# A minibinder for a STAS domain, change by change

An arginine on a loop of the target, a STAS domain-containing protein from Gammaproteobacteria, offered a binder both a charged side chain to pair with and a backbone to hydrogen-bond to. Around it lay hydrophobic residues and further positive charges.

Target sequence: MDNIAISRKQLGGESPMVASEVFDSCIYTGLFGTIDSARMEAITAKLTDMVESSNSDFVVIDLSNVDAIDTSVASQLVRAADTMVLVGAKPVFCGLRGVIARTMANAGVALGRHLIVRDLKAATKFCIQKSGYDLVPTALTRSNEEY

Starting 94-residue minibinder: MEELLEEALEYLAGDDDTPDEAYYAALLLQNVLMAAAKELSKKEFKKFVESKKAQKLIKRVKEIVKRRKDAGDPLSKEYEEMLRKALQIIEDLQ

Predicted structure:
Amino acid sequence: MDNIAISRKQLGGESPMVASEVFDSCIYTGLFGTIDSARMEAITAKLTDMVESSNSDFVVIDLSNVDAIDTSVASQLVRAADTMVLVGAKPVFCGLRGVIARTMANAGVALGRHLIVRDLKAATKFCIQKSGYDLVPTALTRSNEEY
Amino acid sequence: MEELLEEALEYLAGDDDTPDEAYYAALLLQNVLMAAAKELSKKEFKKFVESKKAQKLIKRVKEIVKRRKDAGDPLSKEYEEMLRKALQIIEDLQ
């Protein structure tokens, strides 16, 4: 678990996002509220910097707290994901709420070949498993270590 | 395309019977079909749609939407329209 502090300061100031390195190869990005084109551009630039500096393999884009987007922002989301691929990370979308899903469908905007999973739990499992790890129950781990 | 299909099927494998699930089901189908239409030739797209996994996804989405209608969900017409729009992608590209 890593360095949430950078994202908190930026969220409080200018960008409606929280970003944090969740484990060595994965960045979590939570978006909030109503996002306009200028904020989406800032979010994309910040994520690009974080991915490049951390050498992350995955970036989770969590939409569960997004209240509204328009067609322009929906297209920018796809472009942001394409940019993450270019800088070496695989984007994974999660938390796509019904109202956002309806807006994107009506606008004819697809998230393309980028993965869409149900929620952060599913996205985290995907990233961990693709990194070659599995989740091990705490009871099993505690038993081995107590000896 | 295979990874996209597999993840969509995994997403919808649960027995969640909520309005949000119907929205997700319709959007996921639309996304898979739009991505396939963009990436594949028309001949390859036809083969993709006729594949076992793609047909399984379509069937699953229809089941989810039907469950909301059978439950008397006041939004069932909206889910049906979203499903119709997603399936129209197949008709438009033939």

All structures and outcomes here are predictions, with no measured affinities behind them.

That arginine, Arg118, met Tyr11 and Glu21 of the starting binder. The binder's first helix ran past target residues Arg113 to Arg118, its second covered Leu96 to Ala110 and the adjoining loop, and its fifth reached Arg102. Each variant was made from the running best and compared with it.

## E3I

The E3I variant underperformed the start in silico. In the binder's first helix, Glu3 had formed salt bridges with target Lys90 and Lys130 and rested against Leu115. Isoleucine cannot pair with lysine, which may explain the loss, although the variant could not be placed reliably on the target.

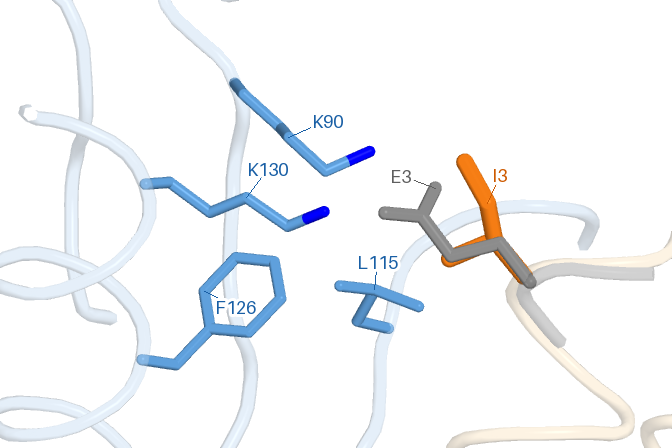
E3I overlaid on the earlier pose near target Lys90, Leu115, Phe126 and Lys130, with the old side chain gray, the new one orange and target residues blue. Only one of the repeated predictions is pictured each time, with dashes for its possible hydrogen bonds; only those that persist from model to model count as bonds in the text.

## M1R, L4F and E21T

Together, M1R, L4F and E21T underperformed badly in silico, leaving the binding mode uncertain. Binder Met1 had grazed target Arg113, Leu4 had lain against Arg113 and Leu115, and Glu21 had paired with Arg118. Charge repulsion, extra bulk or the missing salt bridge could each have contributed.

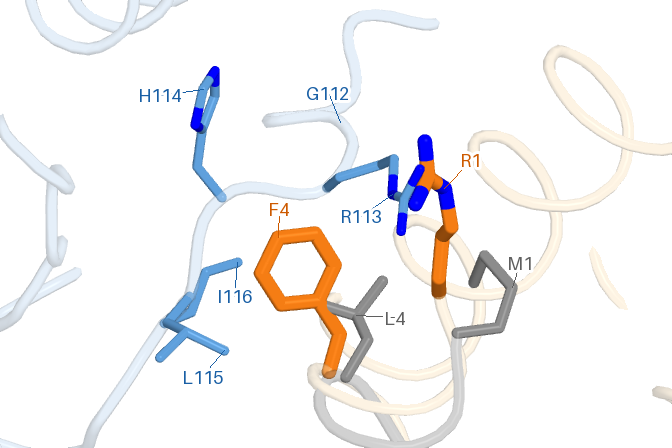
L4F and M1R overlaid on the earlier pose, along target Gly112 to Ile116.

## D20V

D20V performed about level with the start in silico and was not kept. In the binder's second helix, Asp20 had only brushed target Gly98, whereas valine leaned on Arg118. Gains and losses elsewhere may have cancelled out: target Lys130, for instance, traded binder Glu3 for Glu10.

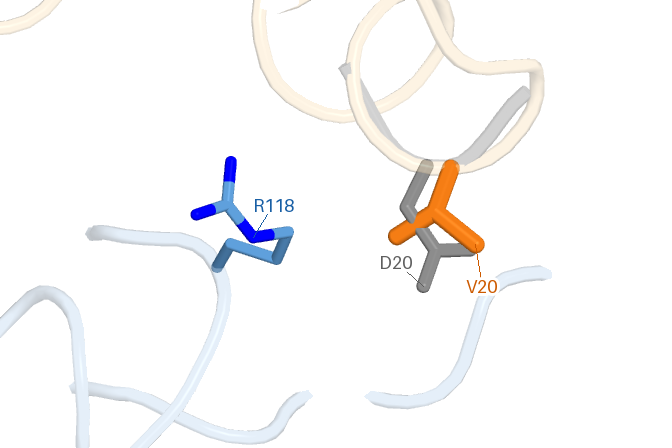
D20V beside target Arg118, with the old binder overlaid on the new pose.

## E7R and E21K

The pair E7R and E21K underperformed by a wide margin in silico and gave no dependable complex. Binder Glu7 had touched target Leu115 and Phe126, while Glu21 had bridged to Arg118. Reversing both charges probably suited this positive surface poorly.

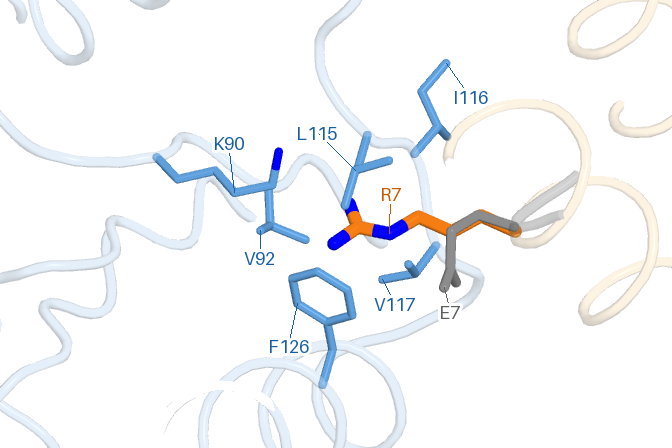
E7R overlaid on the earlier pose, near target Lys90, Leu115 and Phe126.

## D16E, N31Q and E39D

With D16E, N31Q and E39D, the variant outperformed the start in silico and became the running best. In the binder's second helix, Asn31 had hydrogen-bonded to the backbone of target Leu111 and Gly112; the longer glutamine reached that of Ala110, Gly112 and His114. Binder Asp39 kept the salt bridge to Arg113, and loop residue 16 stayed marginal. A better fit to the target's loop is plausible, but no change was tested alone.

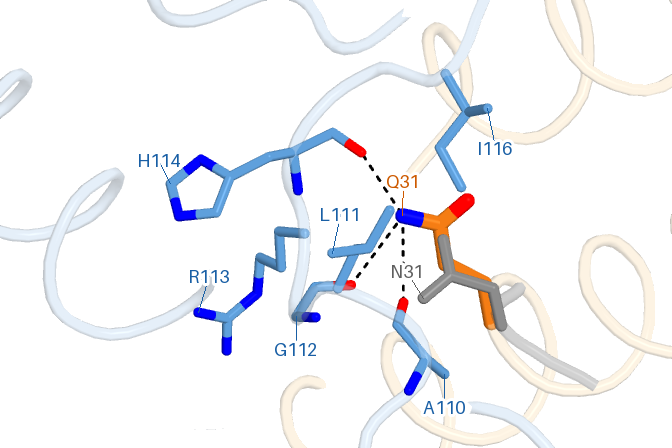
N31Q beside target Ala110 to His114 and Ile116.

## E16Q, Y23L and L28P

Combining E16Q, Y23L and L28P produced a variant that heavily underperformed in silico and had no reliable placement. Binder Glu16 had been peripheral, but Tyr23 had covered target Gly98 and Arg102, and Leu28 had met Ile116. Proline may have distorted the second helix, and losing the aromatic ring could also have mattered.

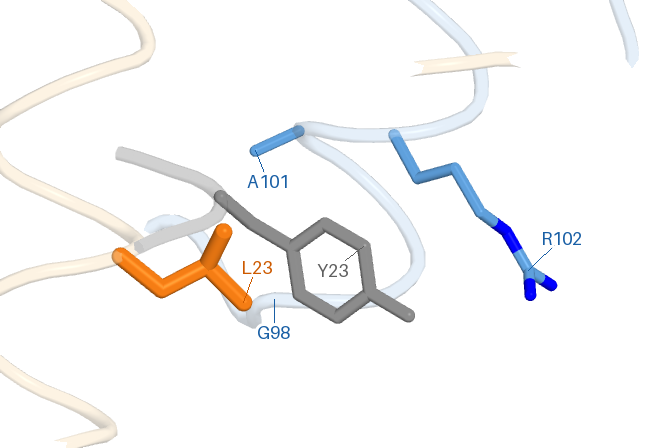
Y23L overlaid on the earlier pose, near target Gly98, Ala101 and Arg102.

## E7F, Y11M and E21W

E7F, Y11M and E21W greatly underperformed in silico. Binder Glu7 had contacted target Leu115 and Phe126, Tyr11 had lain along Ile116 to Arg118, and Glu21 had paired with Arg118. The new contacts were uncertain, so the removal of acids and of the tyrosine ring remained only possible causes.

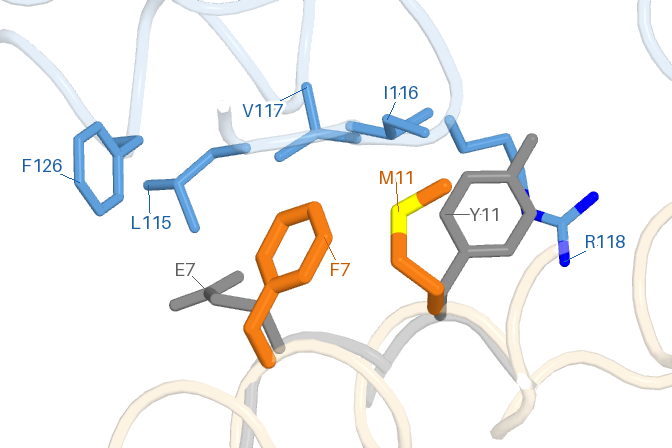
E7F and Y11M overlaid on the earlier pose, by target Leu115 to Arg118 and Phe126.

## Y11W and Q30I

In silico, Y11W with Q30I underperformed severely, yielding no trustworthy pose. Tryptophan may have been too large for binder Tyr11's place beside target Val117. In the second helix, isoleucine could not reproduce Gln30's hydrogen bond to the backbone of target Ala105.

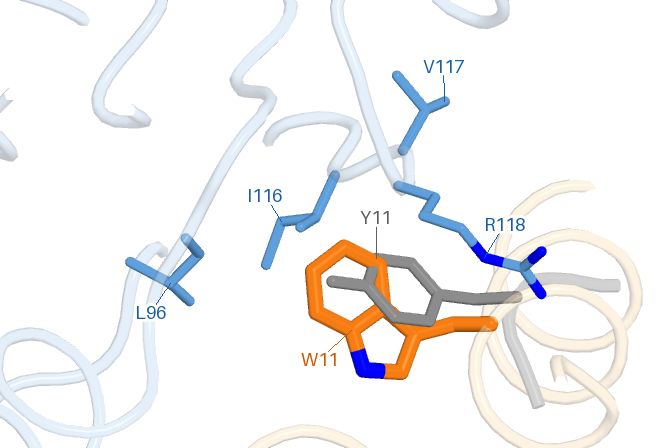
Y11W among target Leu96, Ile116, Val117 and Arg118.

## E16D, Y24D and E78T

The variant carrying E16D, Y24D and E78T underperformed in silico. Binder Tyr24 had sat against target Leu96 and Ala101; aspartate instead formed salt bridges with Arg97 and Arg118. In the fifth helix, Thr78 lost the bridge to target Arg102, while residue 16 remained peripheral. The new charge pairs apparently did not repay the losses.

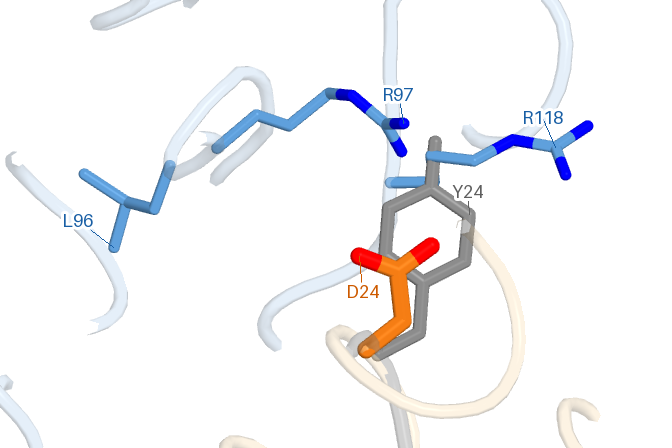
Y24D near target Leu96, Arg97 and Arg118, with the old binder overlaid on the new pose.

## E7Q and E78D

E7Q and E78D outperformed the running best in silico, and both were carried forward. Binder Gln7 drew away from target Leu115 and Phe126, while the shorter Asp78 kept the salt bridge to Arg102. Elsewhere, binder Asp20 gained a bridge to Arg97 and Glu3 lost its bridge to Lys90. These mixed shifts did not clearly explain the gain.

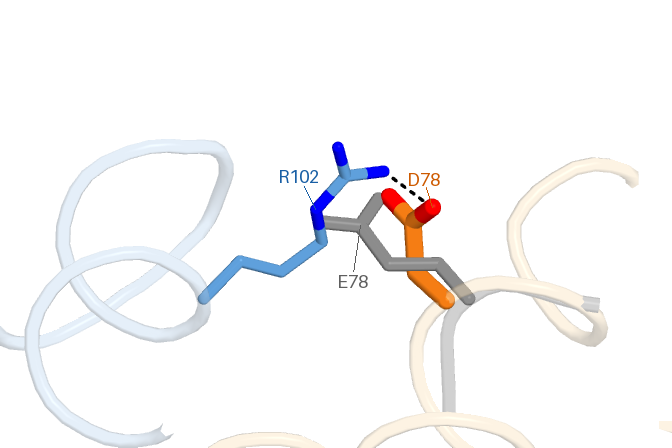
E78D beside target Arg102, with the old binder overlaid on the new pose.

## L27M and K85R

L27M with K85R underperformed sharply in silico. In the binder's second helix, Met27 retained target Leu96 and Ala105 but lost Ala101. In the fifth, Lys85 had rested on target Ala105 and Asn106, which arginine only skimmed. Both changes preserved chemical class, suggesting that shape mattered at one or both positions.

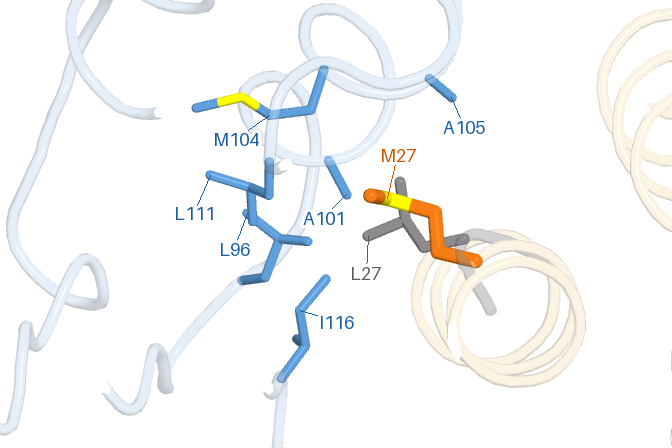
L27M among target Leu96, Ala101, Met104 and Ala105.

## D20E, E21I and D39N

The changes D20E, E21I and D39N strongly underperformed in silico, and no pose could be trusted. The binder's original acids had paired with target Arg97, Arg118 and Arg113, respectively. Neutralizing positions 21 and 39 was a likely cost, though the longer Glu20 could also have contributed.

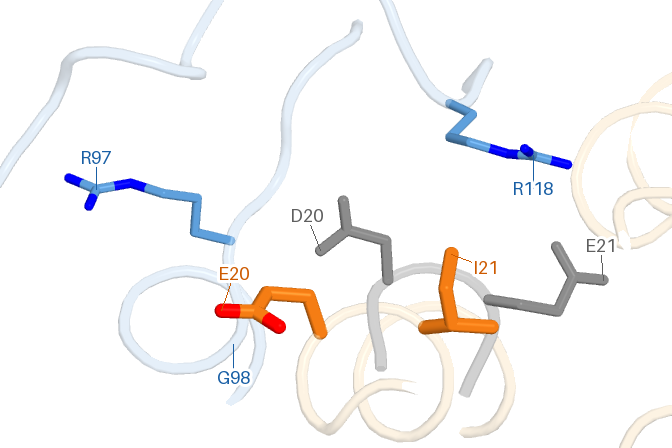
D20E and E21I near target Arg97, Gly98 and Arg118.

## Y24I

On its own, Y24I outperformed the running best by a large margin in silico and was kept. Binder Tyr24 had by then been lying along target Ile116 to Arg118, hydrogen-bonded to the Ile116 backbone. Isoleucine settled against Leu96 instead, and binder Glu3 regained its bridge to Lys90. A compact hydrophobic side chain may have let the whole binder seat better.

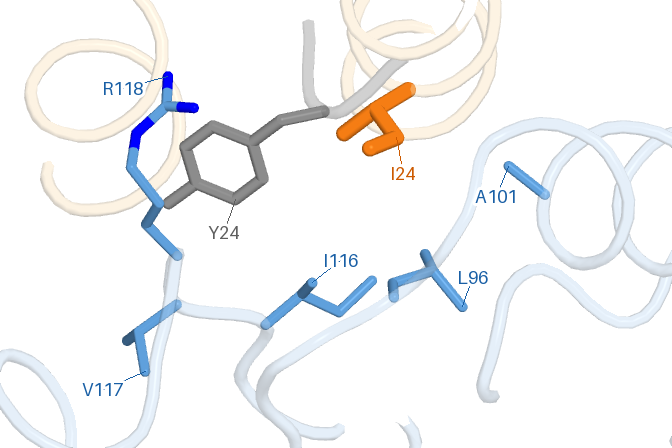
Y24I among target Leu96, Ala101 and Ile116 to Arg118.

## I24K

I24K underperformed the new running best substantially in silico. The binder's lysine left target Leu96 and lay against Arg97, placing like charges together. Along with the earlier aspartate variant, this suggested that position 24 was better served by hydrophobic packing than by either charge.

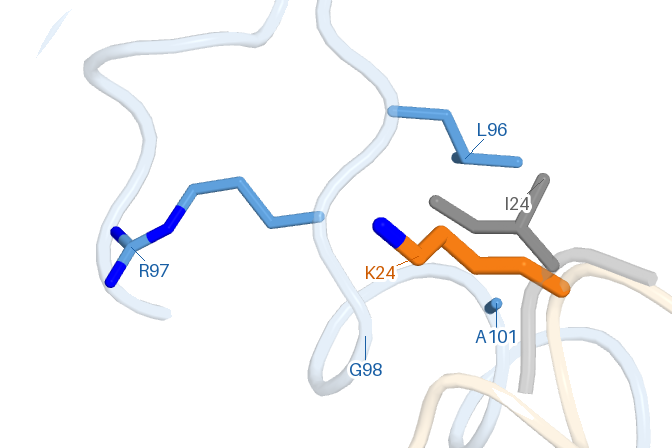
I24K near target Leu96, Arg97, Gly98 and Ala101.

## Y11E

The Y11E variant greatly underperformed in silico. Glutamate preserved the binder's backbone hydrogen bond to target Arg118 and added a salt bridge, but lost tyrosine's contact with Ile116. Binder Ile24 also slipped off Leu96. The ring's packing seemed to be worth more than the new charge pair.

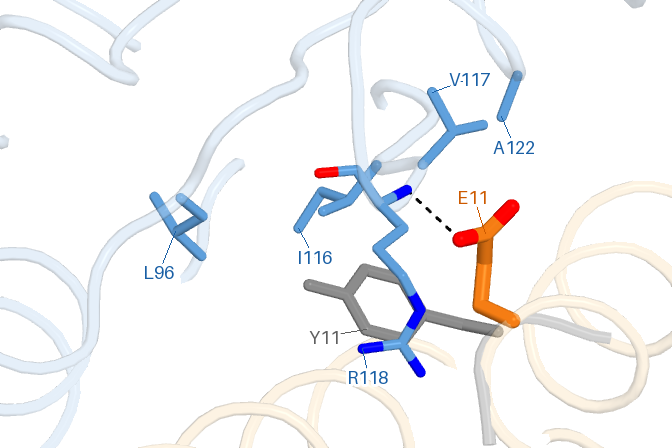
Y11E near target Leu96, Ile116 to Arg118 and Ala122.

## Y11Q

With Y11Q, the binder underperformed by a wide margin in silico. Glutamine touched target Arg118 and hydrogen-bonded to its backbone, but gave up Ile116 and Val117. Since a neutral replacement also fared poorly, lost packing was a likelier explanation than charge.

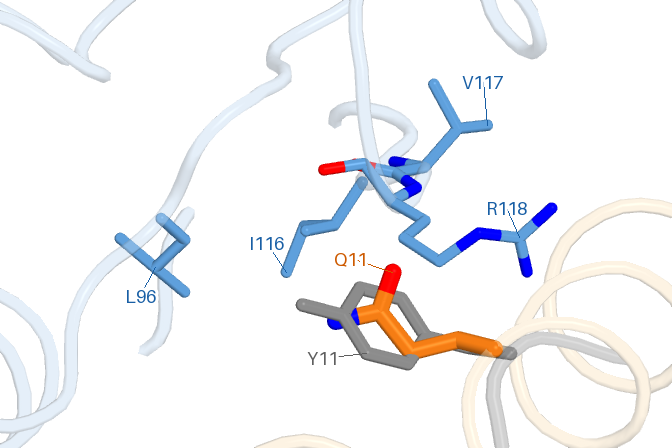
Y11Q near target Leu96 and Ile116 to Arg118.

## E3Y, Q30L and D39W

E3Y, Q30L and D39W together underperformed severely in silico, without a reliable pose. Binder Glu3 had bridged to target Lys90 and Lys130, Gln30 had touched Ala105, and Asp39 had paired with Arg113. Exchanging acids for bulky aromatics plausibly hurt, but the effects could not be separated.

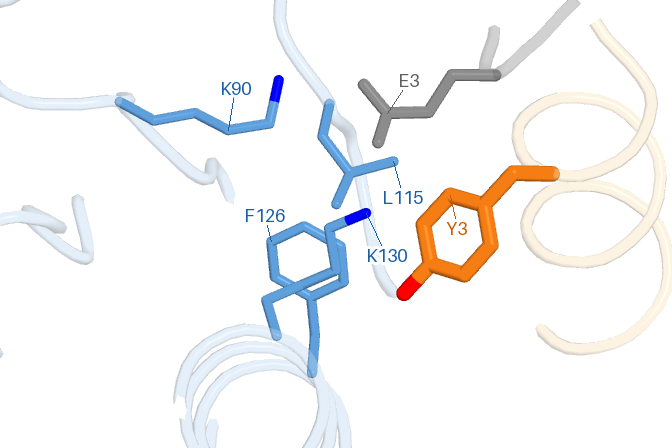
E3Y near target Lys90, Leu115, Phe126 and Lys130.

## What this target wants from a binder

The best design overall was the Y24I variant, which also carried E7Q, D16E, N31Q, E39D and E78D. It far outperformed the start in silico, and its interface was predicted with confidence.

Final sequence: MEELLEQALEYLAGDEDTPDEAYIAALLLQQVLMAAAKDLSKKEFKKFVESKKAQKLIKRVKEIVKRRKDAGDPLSKDYEEMLRKALQIIEDLQ

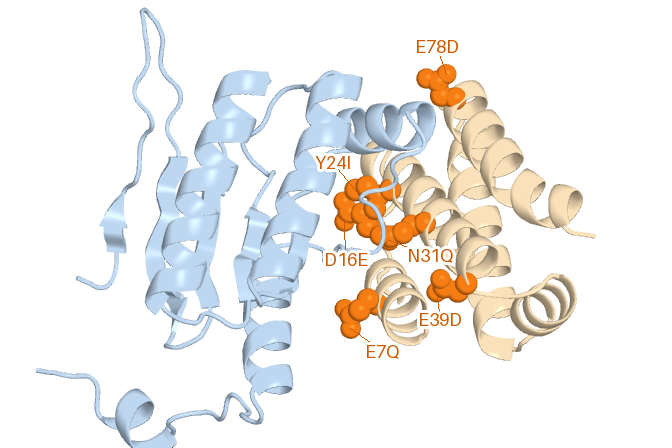
The final complex, with the target pale blue, the binder pale orange and side chains that differ from the start as orange spheres.

The predictions favored a hydrophobic center. Binder Tyr11 lay along target Ile116 to Arg118, Ile24 against Leu96, Leu27 among Ala101, Met104, Ala105 and Ala110, and Leu28 against Ile116. Single changes gave the clearest support for tyrosine at 11 and a compact hydrophobic residue at 24.

Around that center, they favored binder acids facing the target's positive charges: Glu3 to Lys90 and Lys130, Glu21 to Arg118, Asp39 to Arg113 and Asp78 to Arg102. Binder Gln31 supplied an amide for the target's loop backbone. Of these positions, only Glu3 was tested alone.

The predictions argued against removing those acids, trading the packing at 11 or 24 for polar contacts and, less directly, putting proline in the second helix. Even on this positive surface, a new salt bridge was not predicted to make up for lost hydrophobic fit.